# Designing a minibinder against acylphosphatase

Our target was acylphosphatase from Gammaproteobacteria.

Target sequence: MFLTVLKSRKIVVSGKVQGVYYRASTREVARQLGLTGWVKNMSNGDVEAITCGESADLDALQKWMQTGPDGASVTALQASEVEMQAFSDFSIIR

Starting minibinder: ESKKEKIKKFEKKFEKFLKKNPDADKTAYIKFISKYANKLTPPPPKDDEDEENLEEYRKNFSELAKLAKKILKKLKSQ

Folding the sequences together gives this model.
Amino acid sequence: MFLTVLKSRKIVVSGKVQGVYYRASTREVARQLGLTGWVKNMSNGDVEAITCGESADLDALQKWMQTGPDGASVTALQASEVEMQAFSDFSIIR
Amino acid sequence: ESKKEKIKKFEKKFEKFLKKNPDADKTAYIKFISKYANKLTPPPPKDDEDEENLEEYRKNFSELAKLAKKILKKLKSQ
Repeated sequence: MFLTVLKSRKIVVSGKVQGVYYRASTREVARQLGLTGWVKNMSNGDVEAITCGESADLDALQKWMQTGPDGASVTALQASEVEMQAFSDFSIIR
Repeated sequence: ESKKEKIKKFEKKFEKFLKKNPDADKTAYIKFISKYANKLTPPPPKDDEDEENLEEYRKNFSELAKLAKKILKKLKSQ
């Protein structure tokens, strides 16, 4: 790998995404991809993540998040690059 | 269907998937693992996911991920 650039991305998903293991599955998928960051339930029913890693791994997580786990129904996904943030792990927060 | 039976089914189906898709990428096998982790871990009540359910999901996912690596190694050696 000639150049490794870490980026941070904010991903927000809407739909039936709370109470279906969306946060738990996102955490485990992110960990498998070597990504760090966090995921949380939002009060409006959305799920929000901020995650850090290589662009290819961020793309893989985002692609997975468009479908999510069985039981989830994603109706919208919004993603944006955000200011670089470093994390020690990938966690579920409030 | 018992957890042991569900894991055995995962092994058979994942092995078939890899043989049919030798160039499958990380996203493809993560989707496979995620599907079966969900099957091993019942959805929580709508209100909230509690810590016990989140930890059970983590353990099941991790177990399937380890099995997936073992299967990948086995097929590569053949």

All structures and all effects on binding came from computational prediction, not from measurement.

## The helical face

Let's begin with I30S and A65L. The binder's Ile30 lay against the target's Val29, Gln32 and Leu33, while its Ala65 only grazed Gln32. The predicted complex was about as tight as the starting one, which remained the current lead. Ser30 kept Val29 and hydrogen-bonded to Gln32, and Leu65 leaned on Gln32 too, perhaps offsetting the lost Leu33 contact.

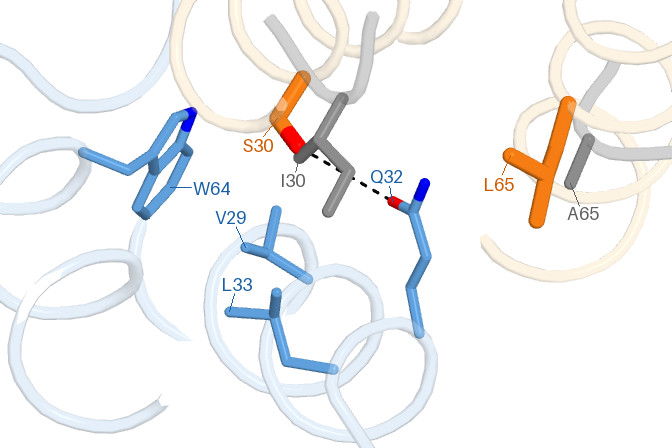
I30S and A65L near the target's Val29, Gln32, Leu33 and Trp64, with old side chains gray, new ones orange and target residues blue. The close-ups each come from a single predicted structure, whose polar contacts are dashed; some don't hold up in repeat predictions, and the text doesn't count them.

Next came K31V and F61Y. Lys31 skimmed the target's Lys63 and Trp64, and Phe61 rested on its Glu28, Val29 and Gln32. In this variant, predicted binding was far weaker than in the current lead. The binder could not be placed reliably, so there were no contacts to interpret. An added hydroxyl may be awkward beside the nonpolar Val29, but either mutation could have been responsible.

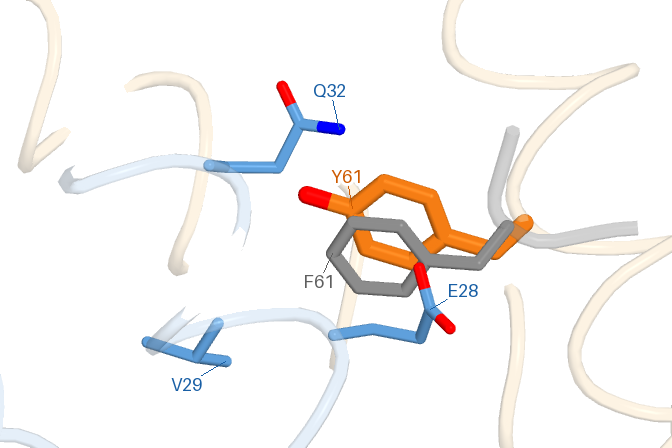
F61Y beside the target's Glu28, Val29 and Gln32.

Then we had E11M, S34T and R58A. Glu11 made no steady contact, Ser34 brushed the target's Trp64, and Arg58 lay along its Glu28. The prediction was an improvement, and this variant became the current lead. Thr34 now nestled against the target's Trp64 and Pro69, while Met11 stayed off the interface and Ala58 made only glancing contact. Threonine's extra methyl group plausibly filled a small nonpolar space, though no mutation here was tested alone.

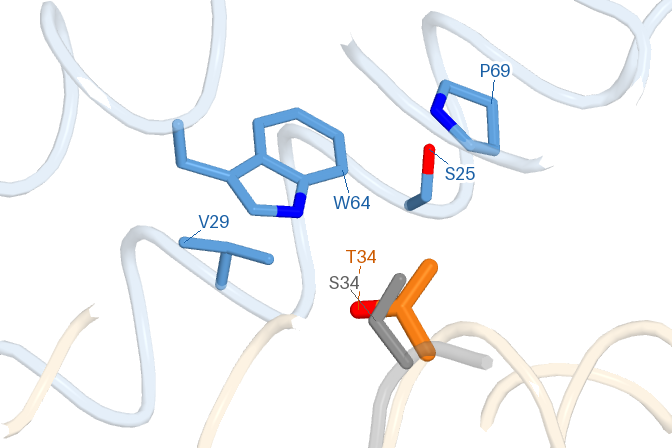
S34T among the target's Ser25, Val29, Trp64 and Pro69.

On that background came D48S and F61N. Asp48, in the binder's loop, had no steady partner, and Phe61 still covered the target's Glu28, Val29 and Gln32. This binder was a far weaker predicted hit, with no dependable bound arrangement. I would suspect the exchange of a broad aromatic ring for a small polar amide, although the loop mutation cannot be cleared.

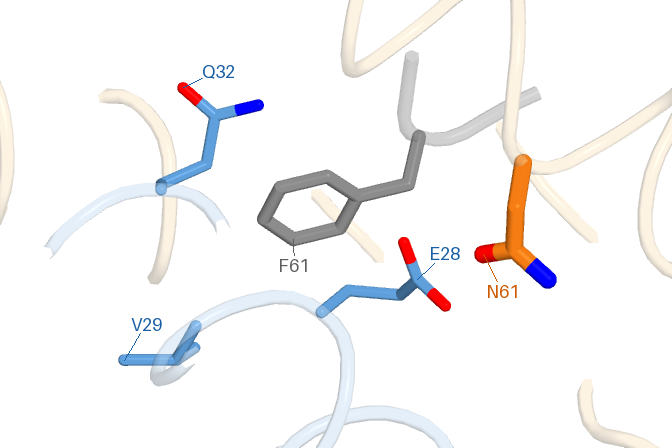
F61N, laid onto the earlier design's pose, with the target's Glu28, Val29 and Gln32.

Now consider K31R, L54Y and F61A. Lys31 lightly touched the target's Trp64 and Thr67. Leu54 met its Ala24 and Ile92, with a backbone hydrogen bond to Arg27, and Phe61 sat as before. Under these mutations, the modelled interface became far weaker.

Yet there were new hydrogen bonds, from Arg31 to the target's backbone at Trp64 and Gly68, and from Tyr54 to its Arg23. Meanwhile, Ala61 reached only Glu28, and the binder's Ile30 and Thr34 lost Trp64 and Pro69, respectively. The polar gains apparently could not pay for the lost packing.

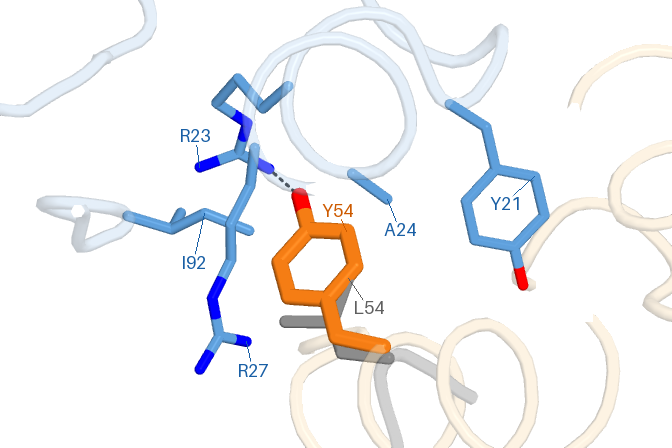
L54Y with the target's Tyr21, Arg23, Ala24, Arg27 and Ile92.

The following variant combined T34I, L54M and F61L, replacing the residues that met the target's Trp64 and Pro69, its Ala24 and Ile92, and its Glu28, Val29 and Gln32. With these in place, the target was predicted to be engaged far worse. Ile34 lost Pro69, Met54 hardly reached its neighbours, and Leu61 kept only Glu28. Salt bridges from the binder's Asp25 and Lys26 to the target's Lys63 and Asp57 also vanished. All the replacements were hydrophobic, which suggests that shape mattered too.

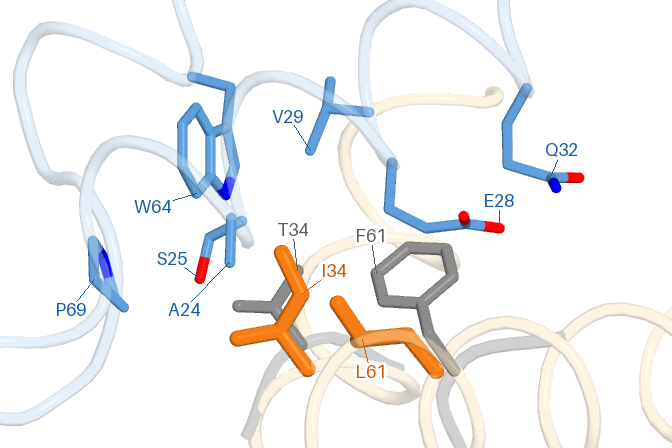
T34I and F61L near the target's Glu28, Val29, Gln32, Trp64 and Pro69.

## Around the target's Tyr21, Ala24 and Asp70

That brings us to D48E and Y57F. Asp48 had no regular contact, whereas Tyr57 spanned the target's Tyr21, Ala24, Ser25 and Glu28. The predicted complex was looser than with the current lead. Phe57 kept those same neighbours, and Glu48 just skirted the target's Gln18, Gly19 and Arg23. The tyrosine hydroxyl may have been useful, but the contacts did not explain the loss.

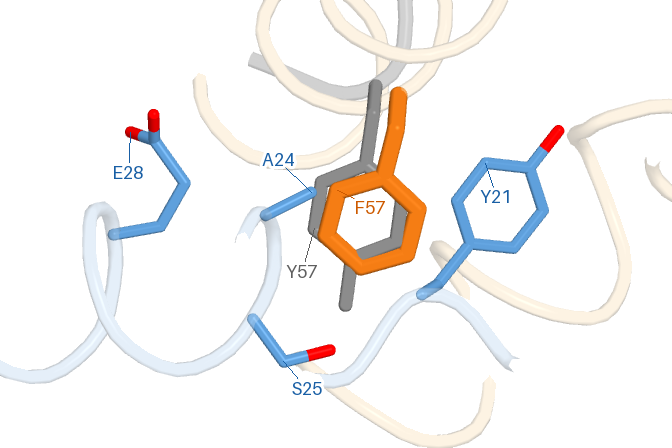
Y57F against the target's Tyr21, Ala24, Ser25 and Glu28.

Next were T34F, L54I and A58R. Thr34 sat against the target's Trp64 and Pro69, Leu54 against Ala24 and Ile92, and Ala58 at the fringe of Arg27 and Glu28. In this variant, computed binding was far weaker, and no trustworthy complex emerged. Arginine had already occupied position 58 in the starting design, so crowding by Phe34 or the branching of Ile54 seemed likelier causes.

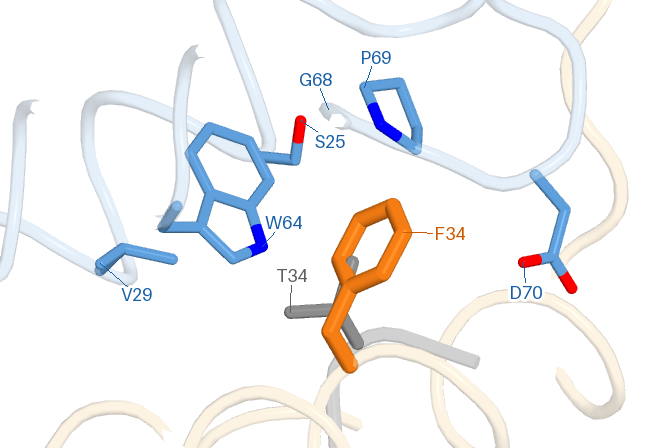
T34F with the target's Val29, Trp64, Pro69 and Asp70.

We then came to K35R and A65F. Lys35 made passing contact with the target's Asp70, as Ala65 did with its Gln32. The prediction was a regression from the current lead. Arg35 formed a salt bridge with Asp70, and Phe65 rested on Gln32. Elsewhere, however, the binder's Lys26, Thr27 and Ile30 let go of the target's Asp57, Lys63 and Leu33, respectively. The larger side chains may have nudged the helices out of position.

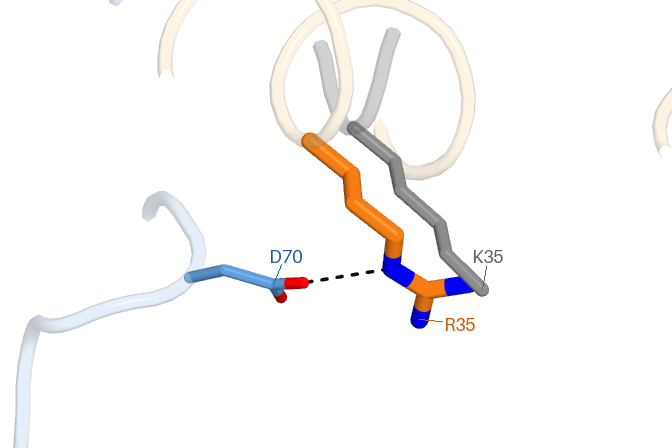
K35R beside the target's Asp70.

Then came K31S and L54F. Lys31 was only just within reach of the target's Trp64 and Thr67, and Leu54 still met its Ala24, Ile92 and Arg27. This binder was a stronger predicted hit and became the current lead. Phe54 retained leucine's partners, and Ser31 stayed marginal. Nearby, the binder's Glu55 gained a salt bridge with Arg27, and its Ala58 settled onto the target's Glu28. The helix may have seated better, though we cannot divide the credit between the mutations.

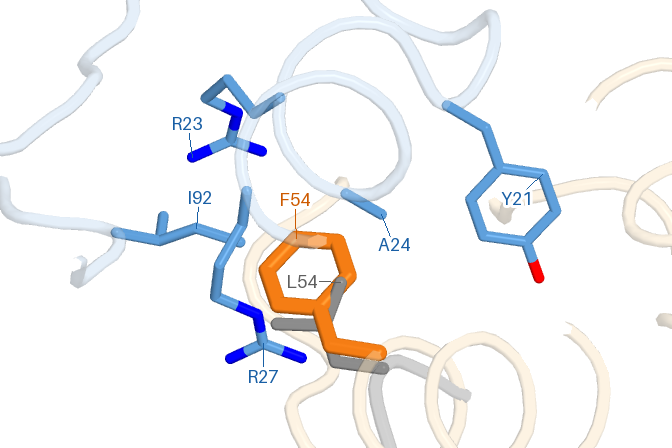
L54F among the target's Tyr21, Arg23, Ala24, Arg27 and Ile92.

From there we had K35P, E49D and F61Y. Lys35 now lay against the target's Asp70, Glu49 formed a salt bridge with its Arg94, and Phe61 covered Glu28 and Val29. Under these mutations, the modelled interface became far weaker, and the binder's placement was uncertain. Each was a plausible cause: proline disrupts helices, aspartate has less reach than glutamate, and Tyr61 had appeared in another poorly rated variant.

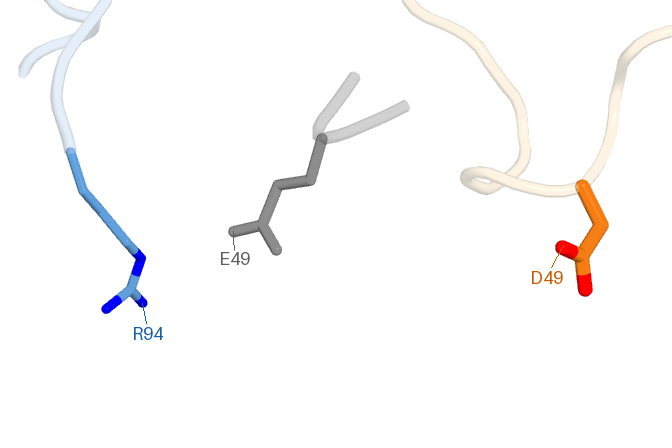
E49D, laid onto the earlier design's pose, with the target's Arg94.

Take Y57I and A65L next. Tyr57 stretched across the target's Tyr21, Ala24, Ser25 and Glu28, while Ala65 scarcely reached Gln32. With these mutations in place, predicted engagement was far worse. Ile57 retained only Tyr21. The binder's Ile30 and Thr34 also lost the target's Trp64, and its Asn38 lost a hydrogen bond to the Asp70 backbone. Since A65L had been tolerated earlier, albeit with a different partner, losing the ring was the likelier cause.

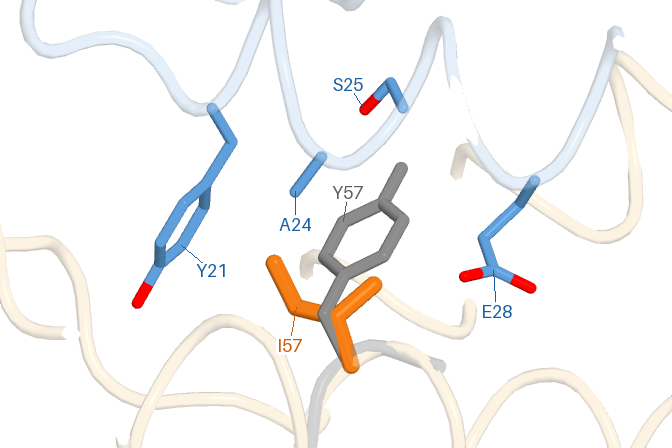
Y57I with the target's Tyr21, Ala24, Ser25 and Glu28.

## The target's arginines and the binder's loop

We turn to I30L and F54D. Ile30 touched the target's Val29, Leu33 and Trp64. Phe54 touched its Ala24 and Ile92 and made the backbone hydrogen bond to Arg27. The predicted complex was tighter, and this variant became the current lead.

Asp54 kept Ile92 and the backbone bond, and added a salt bridge to the target's Arg94. Leu30 exchanged Trp64 for Gln32, while the binder's Thr34 gained a hydrogen bond to Trp64. A carboxylate plausibly suited this arginine-rich edge, although Leu30 may have contributed too.

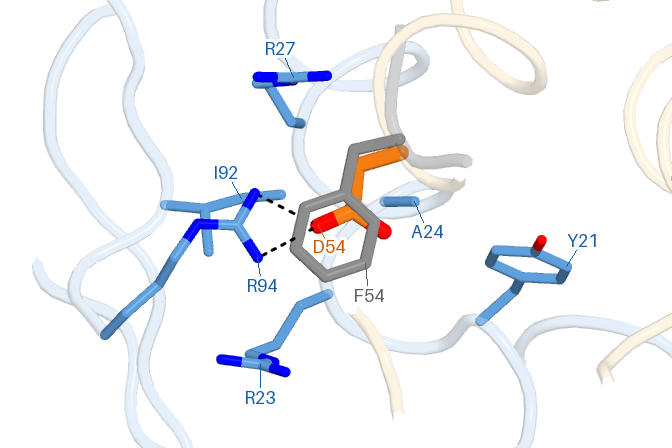
F54D near the target's Arg23, Ala24, Arg27, Ile92 and Arg94.

Next came P43F, E49T and E55Q. Pro43 lay on the target's Val20 and Tyr21. Glu49 contacted its Tyr21, Arg94 and, through a salt bridge, Arg23, while Glu55 paired with Arg27. In this variant, predicted binding was about as strong as in the current lead, which stayed. Thr49 and Gln55 had no steady partners, but Phe43 extended to the target's Gly71, and the binder's Pro45 met Gly19 and Tyr21. Extra loop packing may have balanced the lost salt bridges.

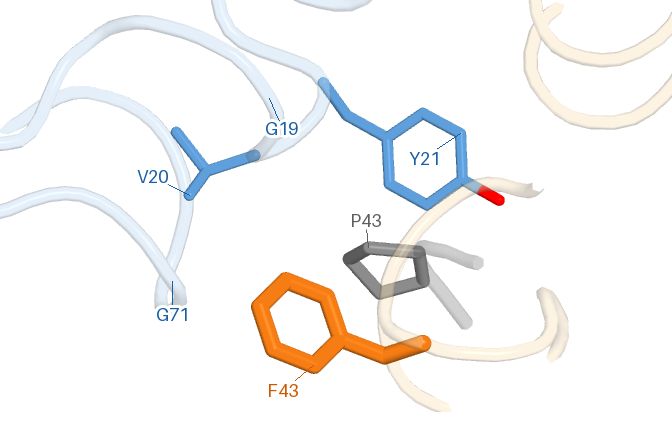
P43F with the target's Gly19, Val20, Tyr21 and Gly71.

Then we had Y36W and P44A. Tyr36 had no lasting contact, and Pro44 rested on the target's Tyr21. The prediction was essentially no change, so the current lead stood. Trp36 stayed off the interface. Ala44 touched the target's Val20 and Tyr21 as the binder's Pro43 released them, suggesting that neighbouring loop residues could stand in for one another.

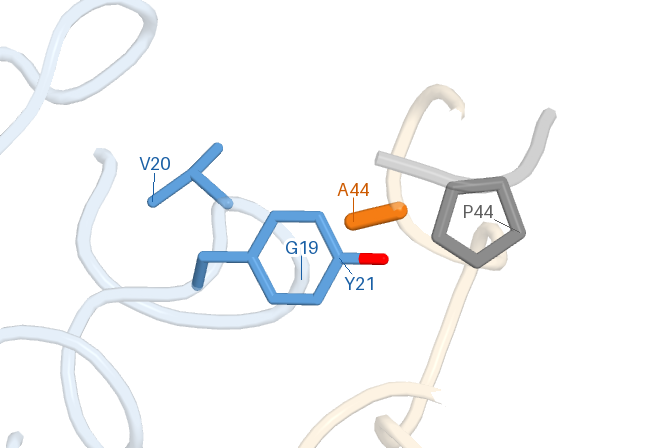
P44A beside the target's Gly19, Val20 and Tyr21.

Now take M11K and N53Y. Met11 had no steady partner, and Asn53 leaned on the target's Tyr21. This binder was a comparable predicted hit and was not carried forward. Lys11 likewise found no partner, and Tyr53 reached nothing beyond Tyr21. The binder's loop lost its Pro43 contacts but gained others with the target's Gly19 and Tyr21, apparently an even trade.

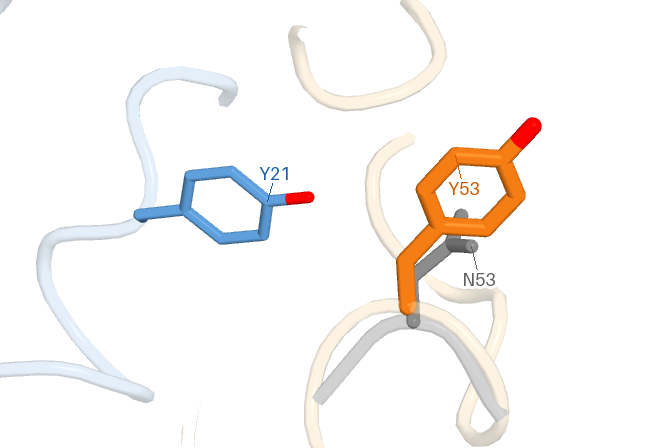
N53Y against the target's Tyr21.

## The whole interface

The best design overall carried E11M, I30L, K31S, S34T, L54D and R58A. It was predicted to bind far better than the starting design, with a confidently modelled interface.

Final sequence: ESKKEKIKKFMKKFEKFLKKNPDADKTAYLSFITKYANKLTPPPPKDDEDEENDEEYAKNFSELAKLAKKILKKLKSQ

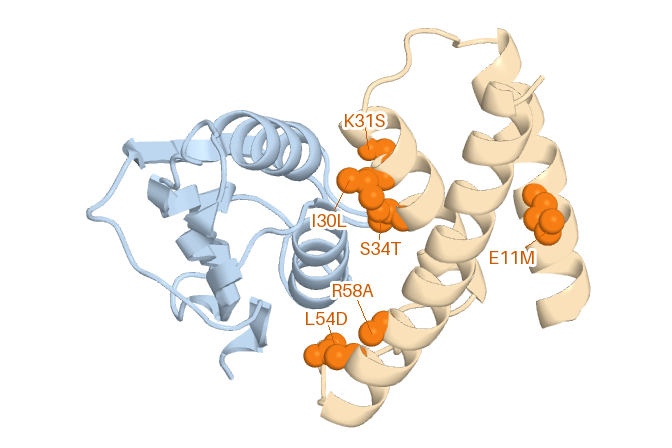
The final complex, with the target pale blue, the binder pale orange and side chains that differ from the start as orange spheres.

So what does this target want? The predictions favored aromatic residues on the binder along the target's Ala24 to Val29 stretch: tyrosine at position 57 and phenylalanine at 61. Every variant replacing either fared worse, although each carried other mutations too. They also favored compact threonine at binder position 34, against the target's Trp64 and Pro69, and leucine at 30, against its Val29 and Leu33.

Around that core, the favored design offered complementary charges. Its Glu49, Asp54 and Glu55 paired with the target's Arg23, Arg94 and Arg27, and its Asp25 and Lys26 with the target's Lys63 and Asp57. The binder's loop covered the target's Tyr21 and tolerated several side chains.

The predictions argued against changing those aromatics, adding bulk at position 34, or gaining an individual polar contact at the expense of packing across the helices.